# Nanobody substitutions at a TrfB repressor domain site

This site on a TrfB transcriptional repressor domain-containing protein from Acidovorax poses a mixed chemical problem. A long helix interleaves hydrophobic side chains with charged ones, many of them acidic, while a neighboring N-terminal loop exposes its backbone. A binder must cover the nonpolar patches without stranding the polar groups away from water.

Target sequence: MTQGEFVPVSIPEFEALQHLLQRTLSADRIAAARMVMVDGNSYQEAADKFAVTRQAVWKTVQRMRETLQVYKEACVIEEAAIERTLPRGWRRATITAPAAIVERSLAEAQAAHQARLHQVAEAGAALLATSSLRRRSTDWQ

Starting nanobody sequence: QLQLVESGGGLVQAGGSMRLSCAASRNLRYNLMGWHRQAPGKQRELVAKIDWFYLDYADSVKGRFTISRDNTKNTVYLQMNSLKVEDTAVYYCAAYFIITNGNYWGQGTQVTVSS

The two are predicted to dock like this:
């Protein structure tokens, strides 16, 4: 018999899953799945508690597992795509720190971003000045 | 970019122990992760894999190797005990993605078991 290490879904992750799936899954199935995925109860225990079949709990858990997995994978793919568009020397990061440190860091990042926007605008104006002004009906927002 | 970086390989005497690490640059705690190995002239083979509730091992390593995961460090480990000369190989970490139906691979780390 092969058994994997139990890795509970965090409460915030489960709440997000619930919002994603609550229109397609009954409240009882979601509650039963929570017993398994967050609390580590057996499928039979969850099924008994919410008067659903063990198979229904199993199917709900598998659907929620796959949904979370696909969501996380999509985030990885999006992050990689964003990283490819960053200017040389630029990085994105998420930090948890005292509020004053976060505020200073954001202000410095905002200043750098504004300086880059100004530099890009100046380069674009120089390019237009050295080539004939020519416009096509392509939208930019 | 997603990166998997293996470490911990090297030379060890038969009967010895060694722990391999695979550090991921992203949170992969819910993904199927695994260790594969490739000896010279042989095909790459699965050694161990870890999923939510499932561990699985190649028959040749059962009872000697243990896969584990530290989700706070985005790291998967392979503890190798009672090493044999036939365990000599390049060991690769893999992360399976459902969306692409494929694996991301690390660069590999050499394990050499001397008699």
């Amino acid at each position: 018999m092969t058994q994997g290490e139990f890795v509970p879904v965090s409460i915030p992750e489960f709440e997000a899953l619930q919002h994603l799936l609550q229109r397609t899954l009954s409240a009882d199935r979601i509650a039963a799945a929570r017993m398994v995925m967050v609390d580590g109860n057996s499928y039979q225990e969850a099924a008994d508690k919410f008067a659903v079949t063990r198979q229904a709990v199993w199917k709900t858990v598998q659907r929620m597992r796959e949904t979370l997995q696909v969501y996380k994978e999509a985030c990885v793919i999006e992050e990689a795509a964003i990283e490819r568009t960053l200017p040389r020397g630029w990085r994105r990061a998420t930090i948890t720190a005292p509020a004053a440190i976060v505020e200073r860091s954001l202000a410095e990042a905002q200043a750098a971003h504004q300086a880059r926007l100004h530099q890009v605008a100046e380069a674009g104006a120089a390019l237009l000045a050295t080539s004939s002004l020519r416009r096509r009906s392509t939208d930019w927002q | 970019q997603l990166q998997l970086v293996e470490s911990g390989g090297g030379l060890v005497q038969a009967g010895g122990s060694m722990r391999l690490s695979c550090a991921a640059s992203r949170n992969l705690r819910y993904n199927l992760m695994g260790w594969h190995r490739q000896a010279p002239g042989k095909q790459r083979e699965l050694v161990a894999k870890i999923d939510w509730f499932y561990l699985d091992y190649a028959d040749s390593v059962k009872g000697r190797f243990t896969i584990s995961r530290d989700n706070t460090k985005n790291t998967v480990y392979l503890q190798m005990n009672s090493l044999k000369v036939e365990d000599t190989a390049v060991y690769y970490c893999a992360a399976y993605f459902i969306i692409t139906n494929g694996n991301y691979w690390g660069q590999g780390t050499q394990v050499t078991v001397s008699s």

All structures and binding effects here are computed, and none has been tested experimentally. Numbering is sequential along each chain, not by an antibody scheme. In the starting model, the binder's CDR2 meets the target's N-terminal loop, CDR3 lies against the helix, and CDR1 spans the helix and target E13. Each variant modifies the working design, the best one so far, and its substitutions are carried forward only where stated.

1. D51->S replaces a CDR2 aspartate that only grazes target G4, E5 and R65. From what the model says, the substitution likely diminishes binding. The variant cannot be placed reliably, so its contacts are unknown, though losing a negative charge near R65 may matter.

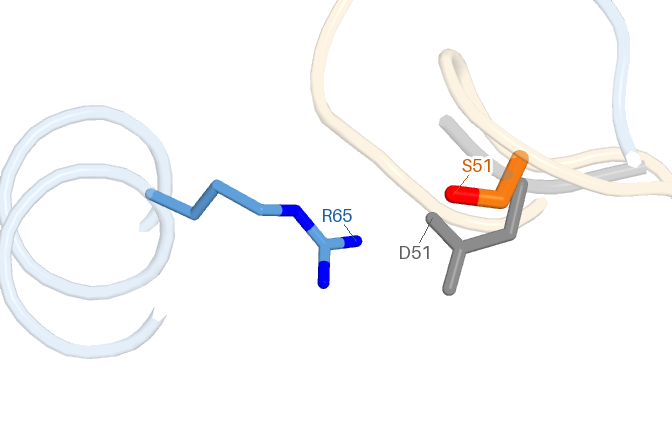
D51->S near target R65, with the variant laid onto the earlier pose; the old side chain is gray, the new one orange and the target blue. The close-ups each come from a single predicted structure, whose polar contacts are dashed; some don't hold up in repeat predictions, and the text doesn't count them.

2. N31->I removes a CDR1 hydrogen bond to target E73, and D51->E lengthens the acid near target R65. Against the working design, this variant wins on predicted affinity, and both substitutions are kept. I31 rests against target K72 and E73, while E51 forms a salt bridge with R65. Added nonpolar contact and longer reach are both plausible benefits, but their contributions cannot be separated.

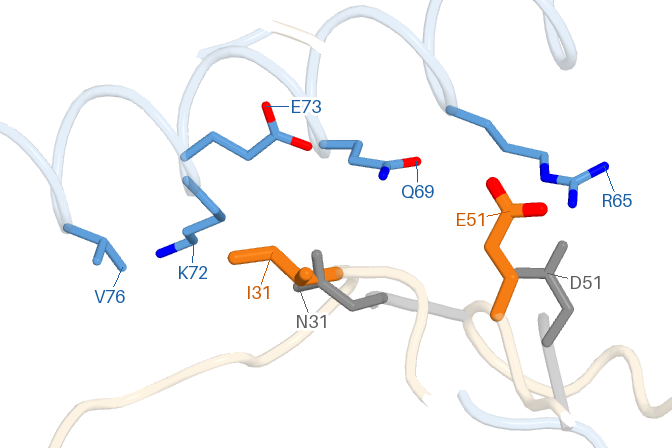
N31->I and D51->E with target R65, Q69, K72 and E73.

3. In CDR1, R29->D reverses a charge paired with target E13, and L32->P replaces a leucine that brushes target Q69. When both are introduced, the complex is predicted to be tighter, and they are carried forward. P32 sits against Q69, D29 only skims target K72, and the binder's E51 loses its salt bridge. Proline may stiffen the loop in a useful shape, but the contacts alone do not explain the gain.

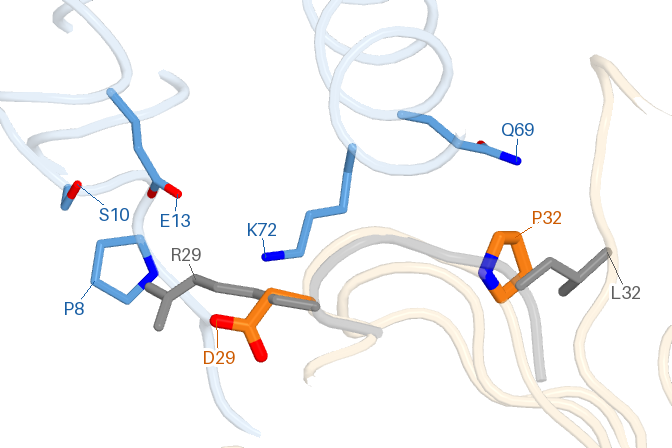
R29->D and L32->P with target E13, Q69 and K72.

4. W52->Y and F53->G shrink two CDR2 aromatics. W52 touches target V9 and R65, while F53 covers target Q3, E5, F6 and V7. The modeled interface is likely worse than that of the working design. Y52 keeps those partners and hydrogen-bonds to the V7 backbone, but G53 retains only a backbone bond to target G4. Lost aromatic surface at either position could be responsible.

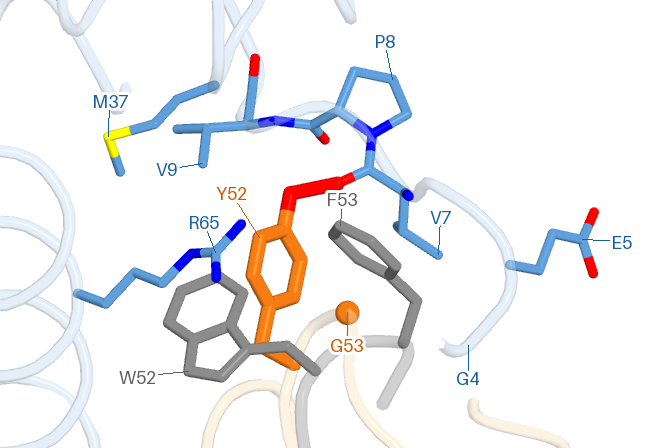
W52->Y and F53->G with target G4, V7, V9 and R65.

5. D29->A removes an acid at the fringe of target K72, and L55->I alters a CDR2 residue whose backbone bonds to that of target T2. The model suggests that the pair greatly diminishes binding. A29 remains peripheral, while I55 contacts target Q3 and G4 without the T2 bond. Isoleucine branches close to the backbone and may disturb that pairing, although the lost charge could also contribute.

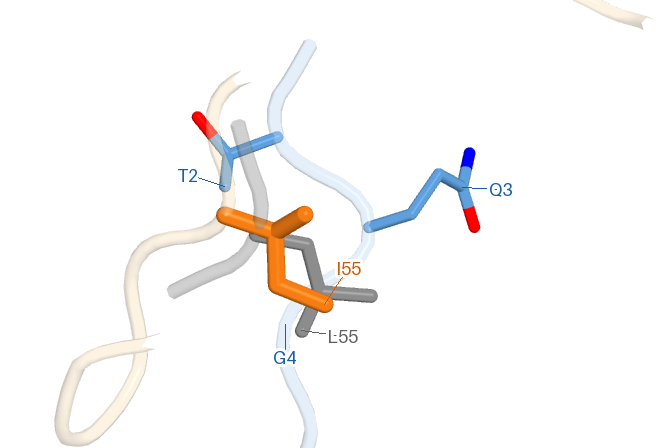
L55->I beside target T2, Q3 and G4.

6. F53->G strips the ring from the target's N-terminal loop, and I98->R replaces a CDR3 residue resting on target Q69 and V70. This variant roughly ties on predicted affinity and is not adopted. R98 forms a salt bridge with target E66, and both positions keep their backbone hydrogen bonds. The new charge pair may offset the missing ring, but neither substitution is tested alone.

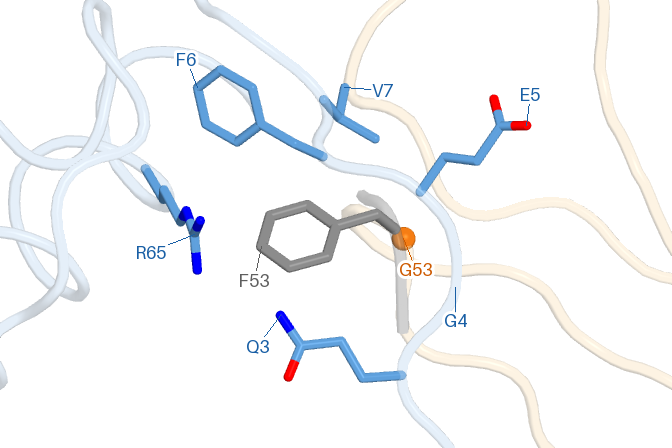
F53->G beside target Q3 through V7 and R65.

7. Y30->R replaces a CDR1 tyrosine that hydrogen-bonds to target E13 and leans on target L68. With arginine there, the complex is expected to be weaker. R30 makes a salt bridge with E13 and touches L68 and target K72, yet binder R26 loses its bridge to target E79, and binder F53 its bond to target G4. A flexible, charged side chain probably supports this arrangement less well than a ring.

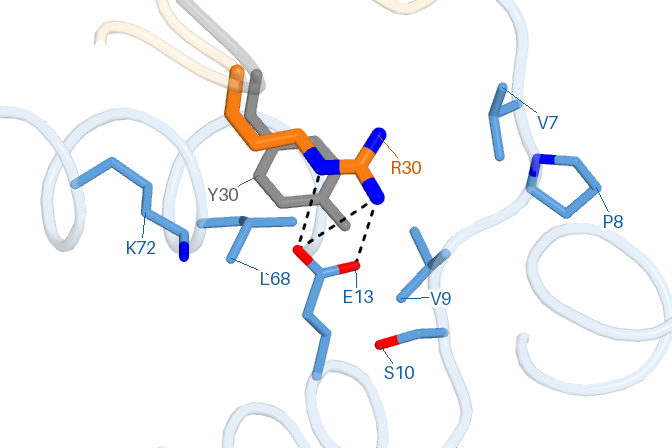
Y30->R with target E13, L68 and K72.

8. F97->Y adds a hydroxyl to a CDR3 ring lying on target E73 and V76. The computed interface is likely far worse than the working design's. The binder shifts, Y97 keeps only E73, and the links from binder Q1 and R26 to target E83 and E79, respectively, disappear. The hydroxyl may lack room or be costly to bury here.

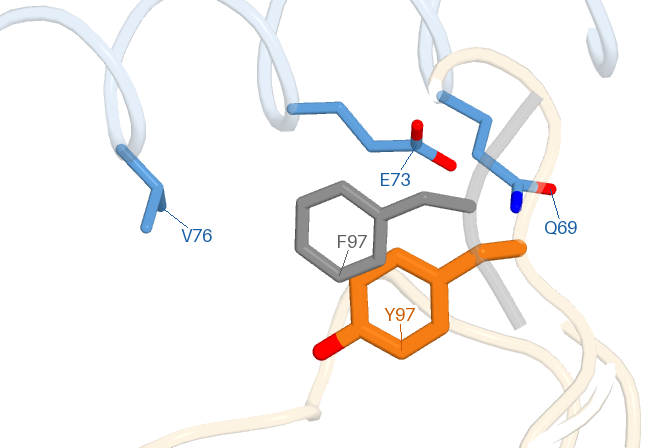
F97->Y with target Q69, E73 and V76.

9. Y30->W enlarges the ring that contacts target E13 and L68. According to the model, this likely enhances binding, and W30 joins the working design. It preserves the E13 hydrogen bond and also reaches target V7 and V9. Nearby, binder E51 regains its salt bridge and binder W52 bonds to the V7 backbone. The indole seems to suit this mixed patch by combining a hydrogen-bond donor with a broader nonpolar face.

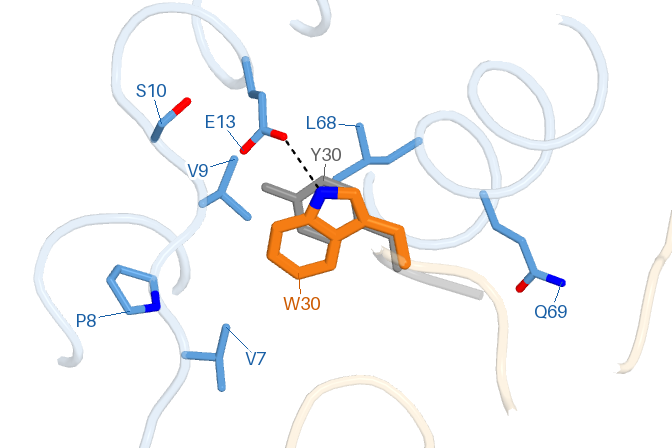
Y30->W with target V7, V9, E13 and L68.

10. D56->T in CDR2 and T100->A in CDR3 change residues that scarcely reach target M1 and I77, respectively. The variant about ties on modeled affinity and is set aside. Both new residues stay marginal, which probably explains the tolerance. Binder E51 loses its salt bridge without evident cost, a caution against reading too much into one contact.

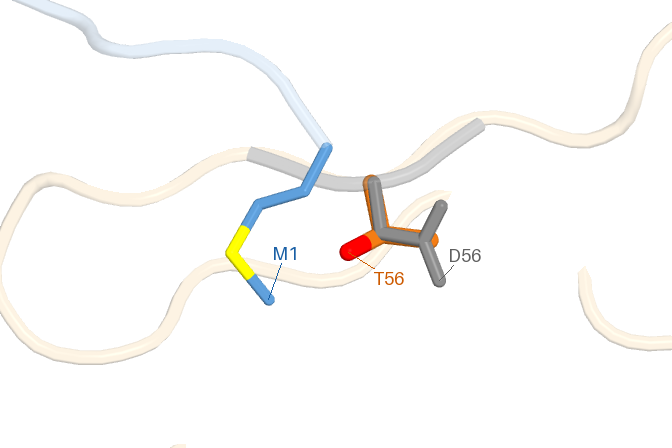
D56->T near target M1.

11. E51->Y replaces the partner of target R65, and I99->M alters a CDR3 residue nestled among target V70, E73, A74 and I77. With both introduced, the predicted complex is weaker. Y51 makes only glancing contacts, and M99 no longer touches I77. The cost may come from the missing charge, the loss of isoleucine's branched shape, or both.

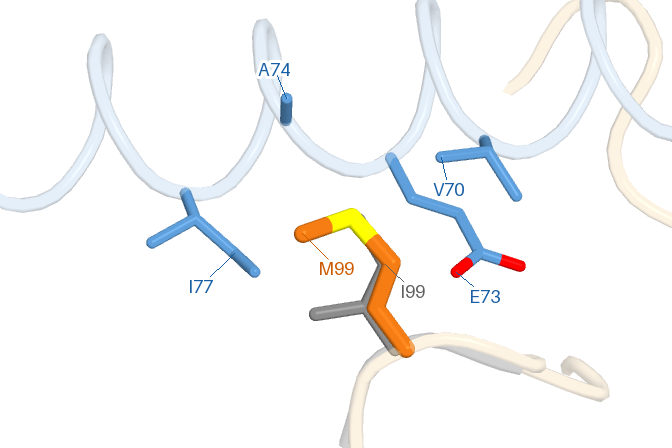
I99->M among target V70, E73, A74 and I77.

12. W30->Y shrinks the ring touching target V7, V9, E13 and L68, while I31->E puts an acid where isoleucine meets target K72 and E73. The interface is predicted to be far worse than that of the working design. No dependable pose emerges. Tyrosine already ranks below tryptophan here, and repulsion between binder E31 and target E73 may add to the penalty.

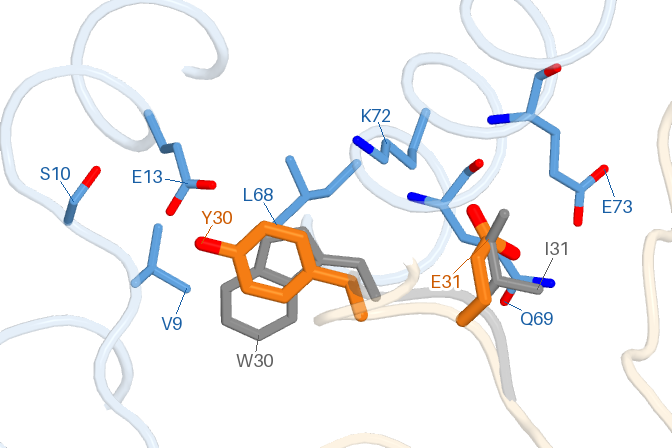
W30->Y and I31->E, laid onto the earlier pose, with target E13, L68, K72 and E73.

13. D29->S changes the acid near target K72. W52->F replaces an indole that bonds to the target's V7 backbone and contacts its V7, M37, V61 and R65. In the model, the pair likely diminishes binding. S29 stays peripheral, while F52 retains only R65. Phenylalanine's smaller ring and missing donor offer a plausible explanation, though an effect of S29 cannot be excluded.

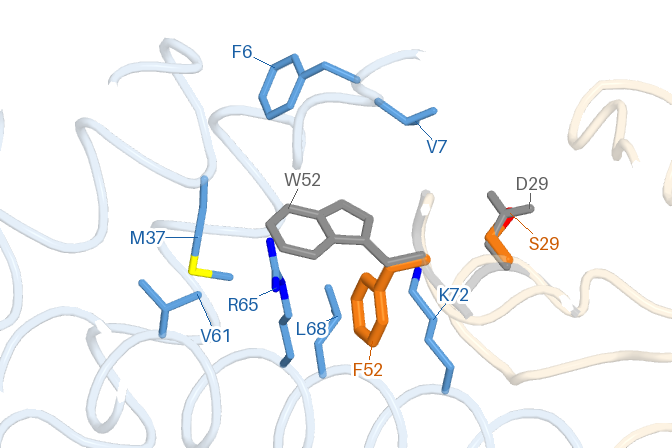
W52->F and D29->S with target V7, M37, V61, R65 and K72.

14. F53->G and Y54->G remove adjacent CDR2 rings, the first covering target Q3 through V7 and the second touching target M1, Q3 and R65. This variant loses on predicted affinity. Neither glycine holds a lasting contact, and binder L55 loses its backbone bond to target T2. Two glycines probably loosen the loop as well as reducing its contact surface.

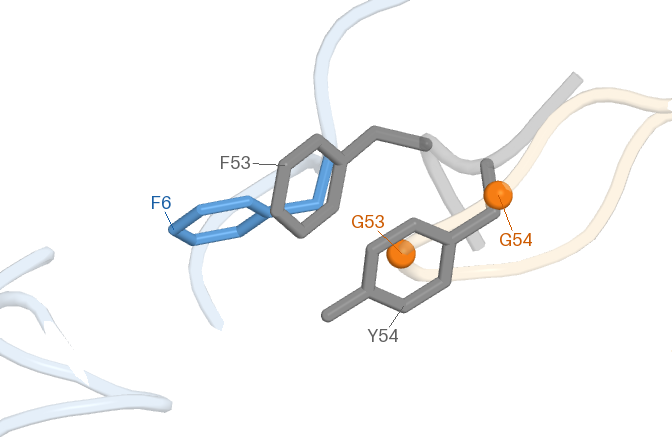
F53->G and Y54->G near target F6, with the old binder laid onto the new pose.

15. W52->Y changes the indole lying among target V7, M37, V61 and R65, and Y54->G removes the ring on target M1, Q3 and R65. When they are combined, the modeled complex is much weaker. Y52 touches target V9 and R65, G54 hardly reaches the target, and the unchanged binder F53 loses its bond to target G4. This suggests that the CDR2 aromatics help position one another.

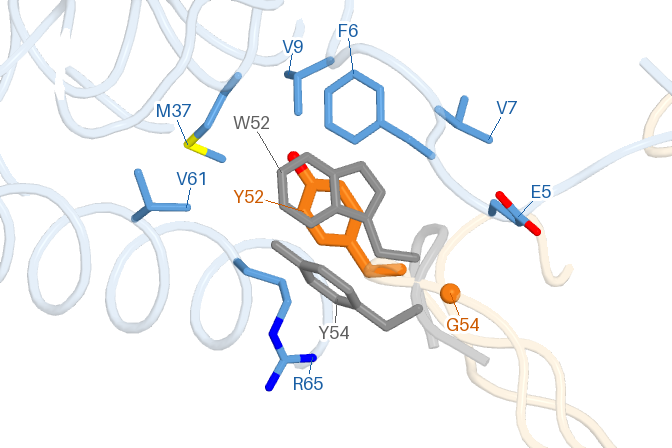
W52->Y and Y54->G with target V7, V9, M37, V61 and R65.

16. E51->N swaps the acid paired with target R65 for a shorter, neutral amide. The computed interface is likely far poorer than the working design's. N51 finds no stable partner, and binder W52 loses its bond to target V7 and its contact with target V61. Since the salt bridge vanishes harmlessly in variant 10, glutamate may matter more broadly, through its charge or by supporting its neighbors.

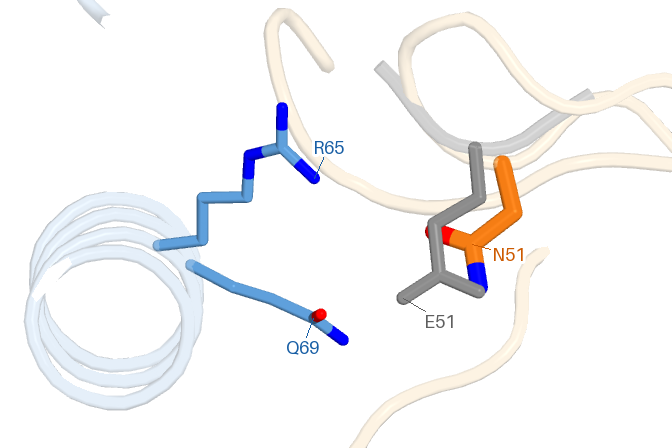
E51->N near target R65 and Q69.

17. In CDR1, R26->L removes salt bridges to target E79 and E83, and L28->Y enlarges a residue on target V76. The model indicates that the pair likely reduces binding. L26 lies against target V76, E79 and A80, while Y28 gains no new partner. Nonpolar contact seems a poor exchange for charge pairing on this acidic stretch, although Y28 may share the cost.

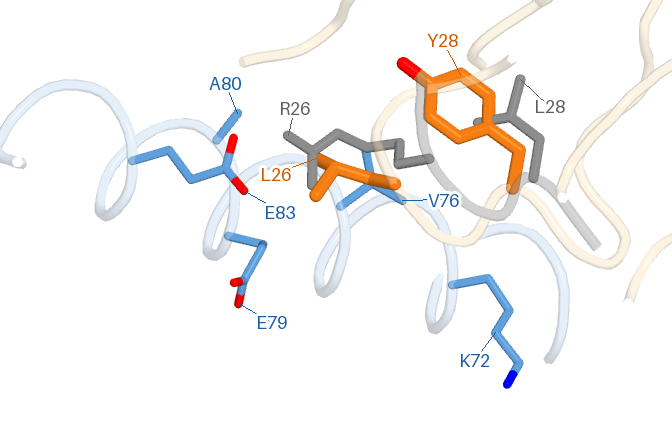
R26->L and L28->Y with target V76, E79, A80 and E83.

18. W30->Y reduces the ring on target V7, V9, E13 and L68, and F53->G removes the one along target Q3 through V7. Against the working design, the variant loses heavily on predicted affinity. Y30 keeps the E13 hydrogen bond but loses V7, G53 merely grazes target G4, and binder Y54 leaves target M1 and Q3. Loosening two holds on the same loop may compound the loss.

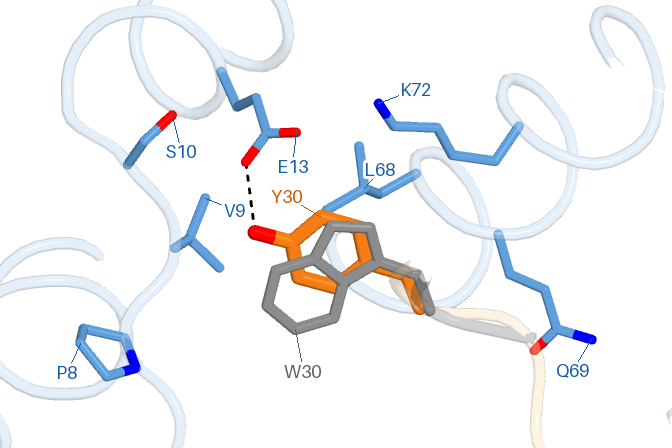
W30->Y with target V9, E13, L68 and K72.

The best design overall is variant 9, which carries R29->D, Y30->W, N31->I, L32->P and D51->E. It is predicted to bind far better than the start, with a confidently modeled interface.

Final sequence: QLQLVESGGGLVQAGGSMRLSCAASRNLDWIPMGWHRQAPGKQRELVAKIEWFYLDYADSVKGRFTISRDNTKNTVYLQMNSLKVEDTAVYYCAAYFIITNGNYWGQGTQVTVSS

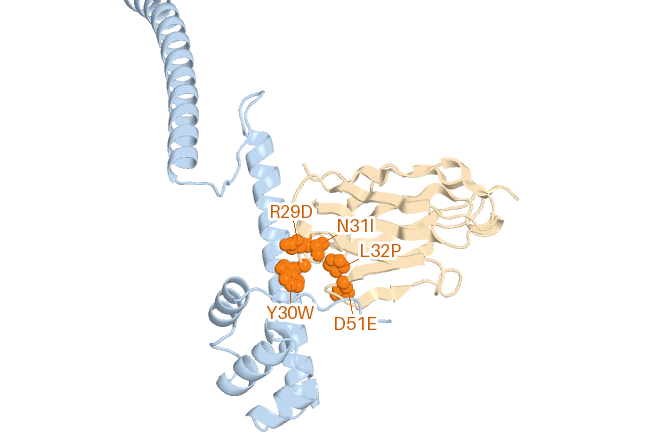
The final complex, with the target pale blue, the binder pale orange and side chains that differ from the start as orange spheres.

The predictions favor a binder that brings large aromatics to the target's N-terminal loop and the adjacent helix faces. Tryptophans at binder positions 30 and 52 combine nonpolar coverage with hydrogen bonds to target E13 and the V7 backbone. Binder F53 and Y54 cover the loop, while F53 and L55 pair with its backbone.

Along the long helix, the favored binder has hydrophobic side chains at I31, F97 and I99, with P32 against target Q69. It also matches local charge, placing E51 near target R65 and R26 near target E79 and E83. Binder positions 56 and 100 appear tolerant, and position 98 may accept arginine.

The models argue against smaller rings at binder positions 30 and 52, arginine at 30, a neutral residue at 51 and a hydroxyl on F97. Glycines in CDR2, an acid at 31 and isoleucine at 55 also look risky, though that evidence comes only from paired substitutions.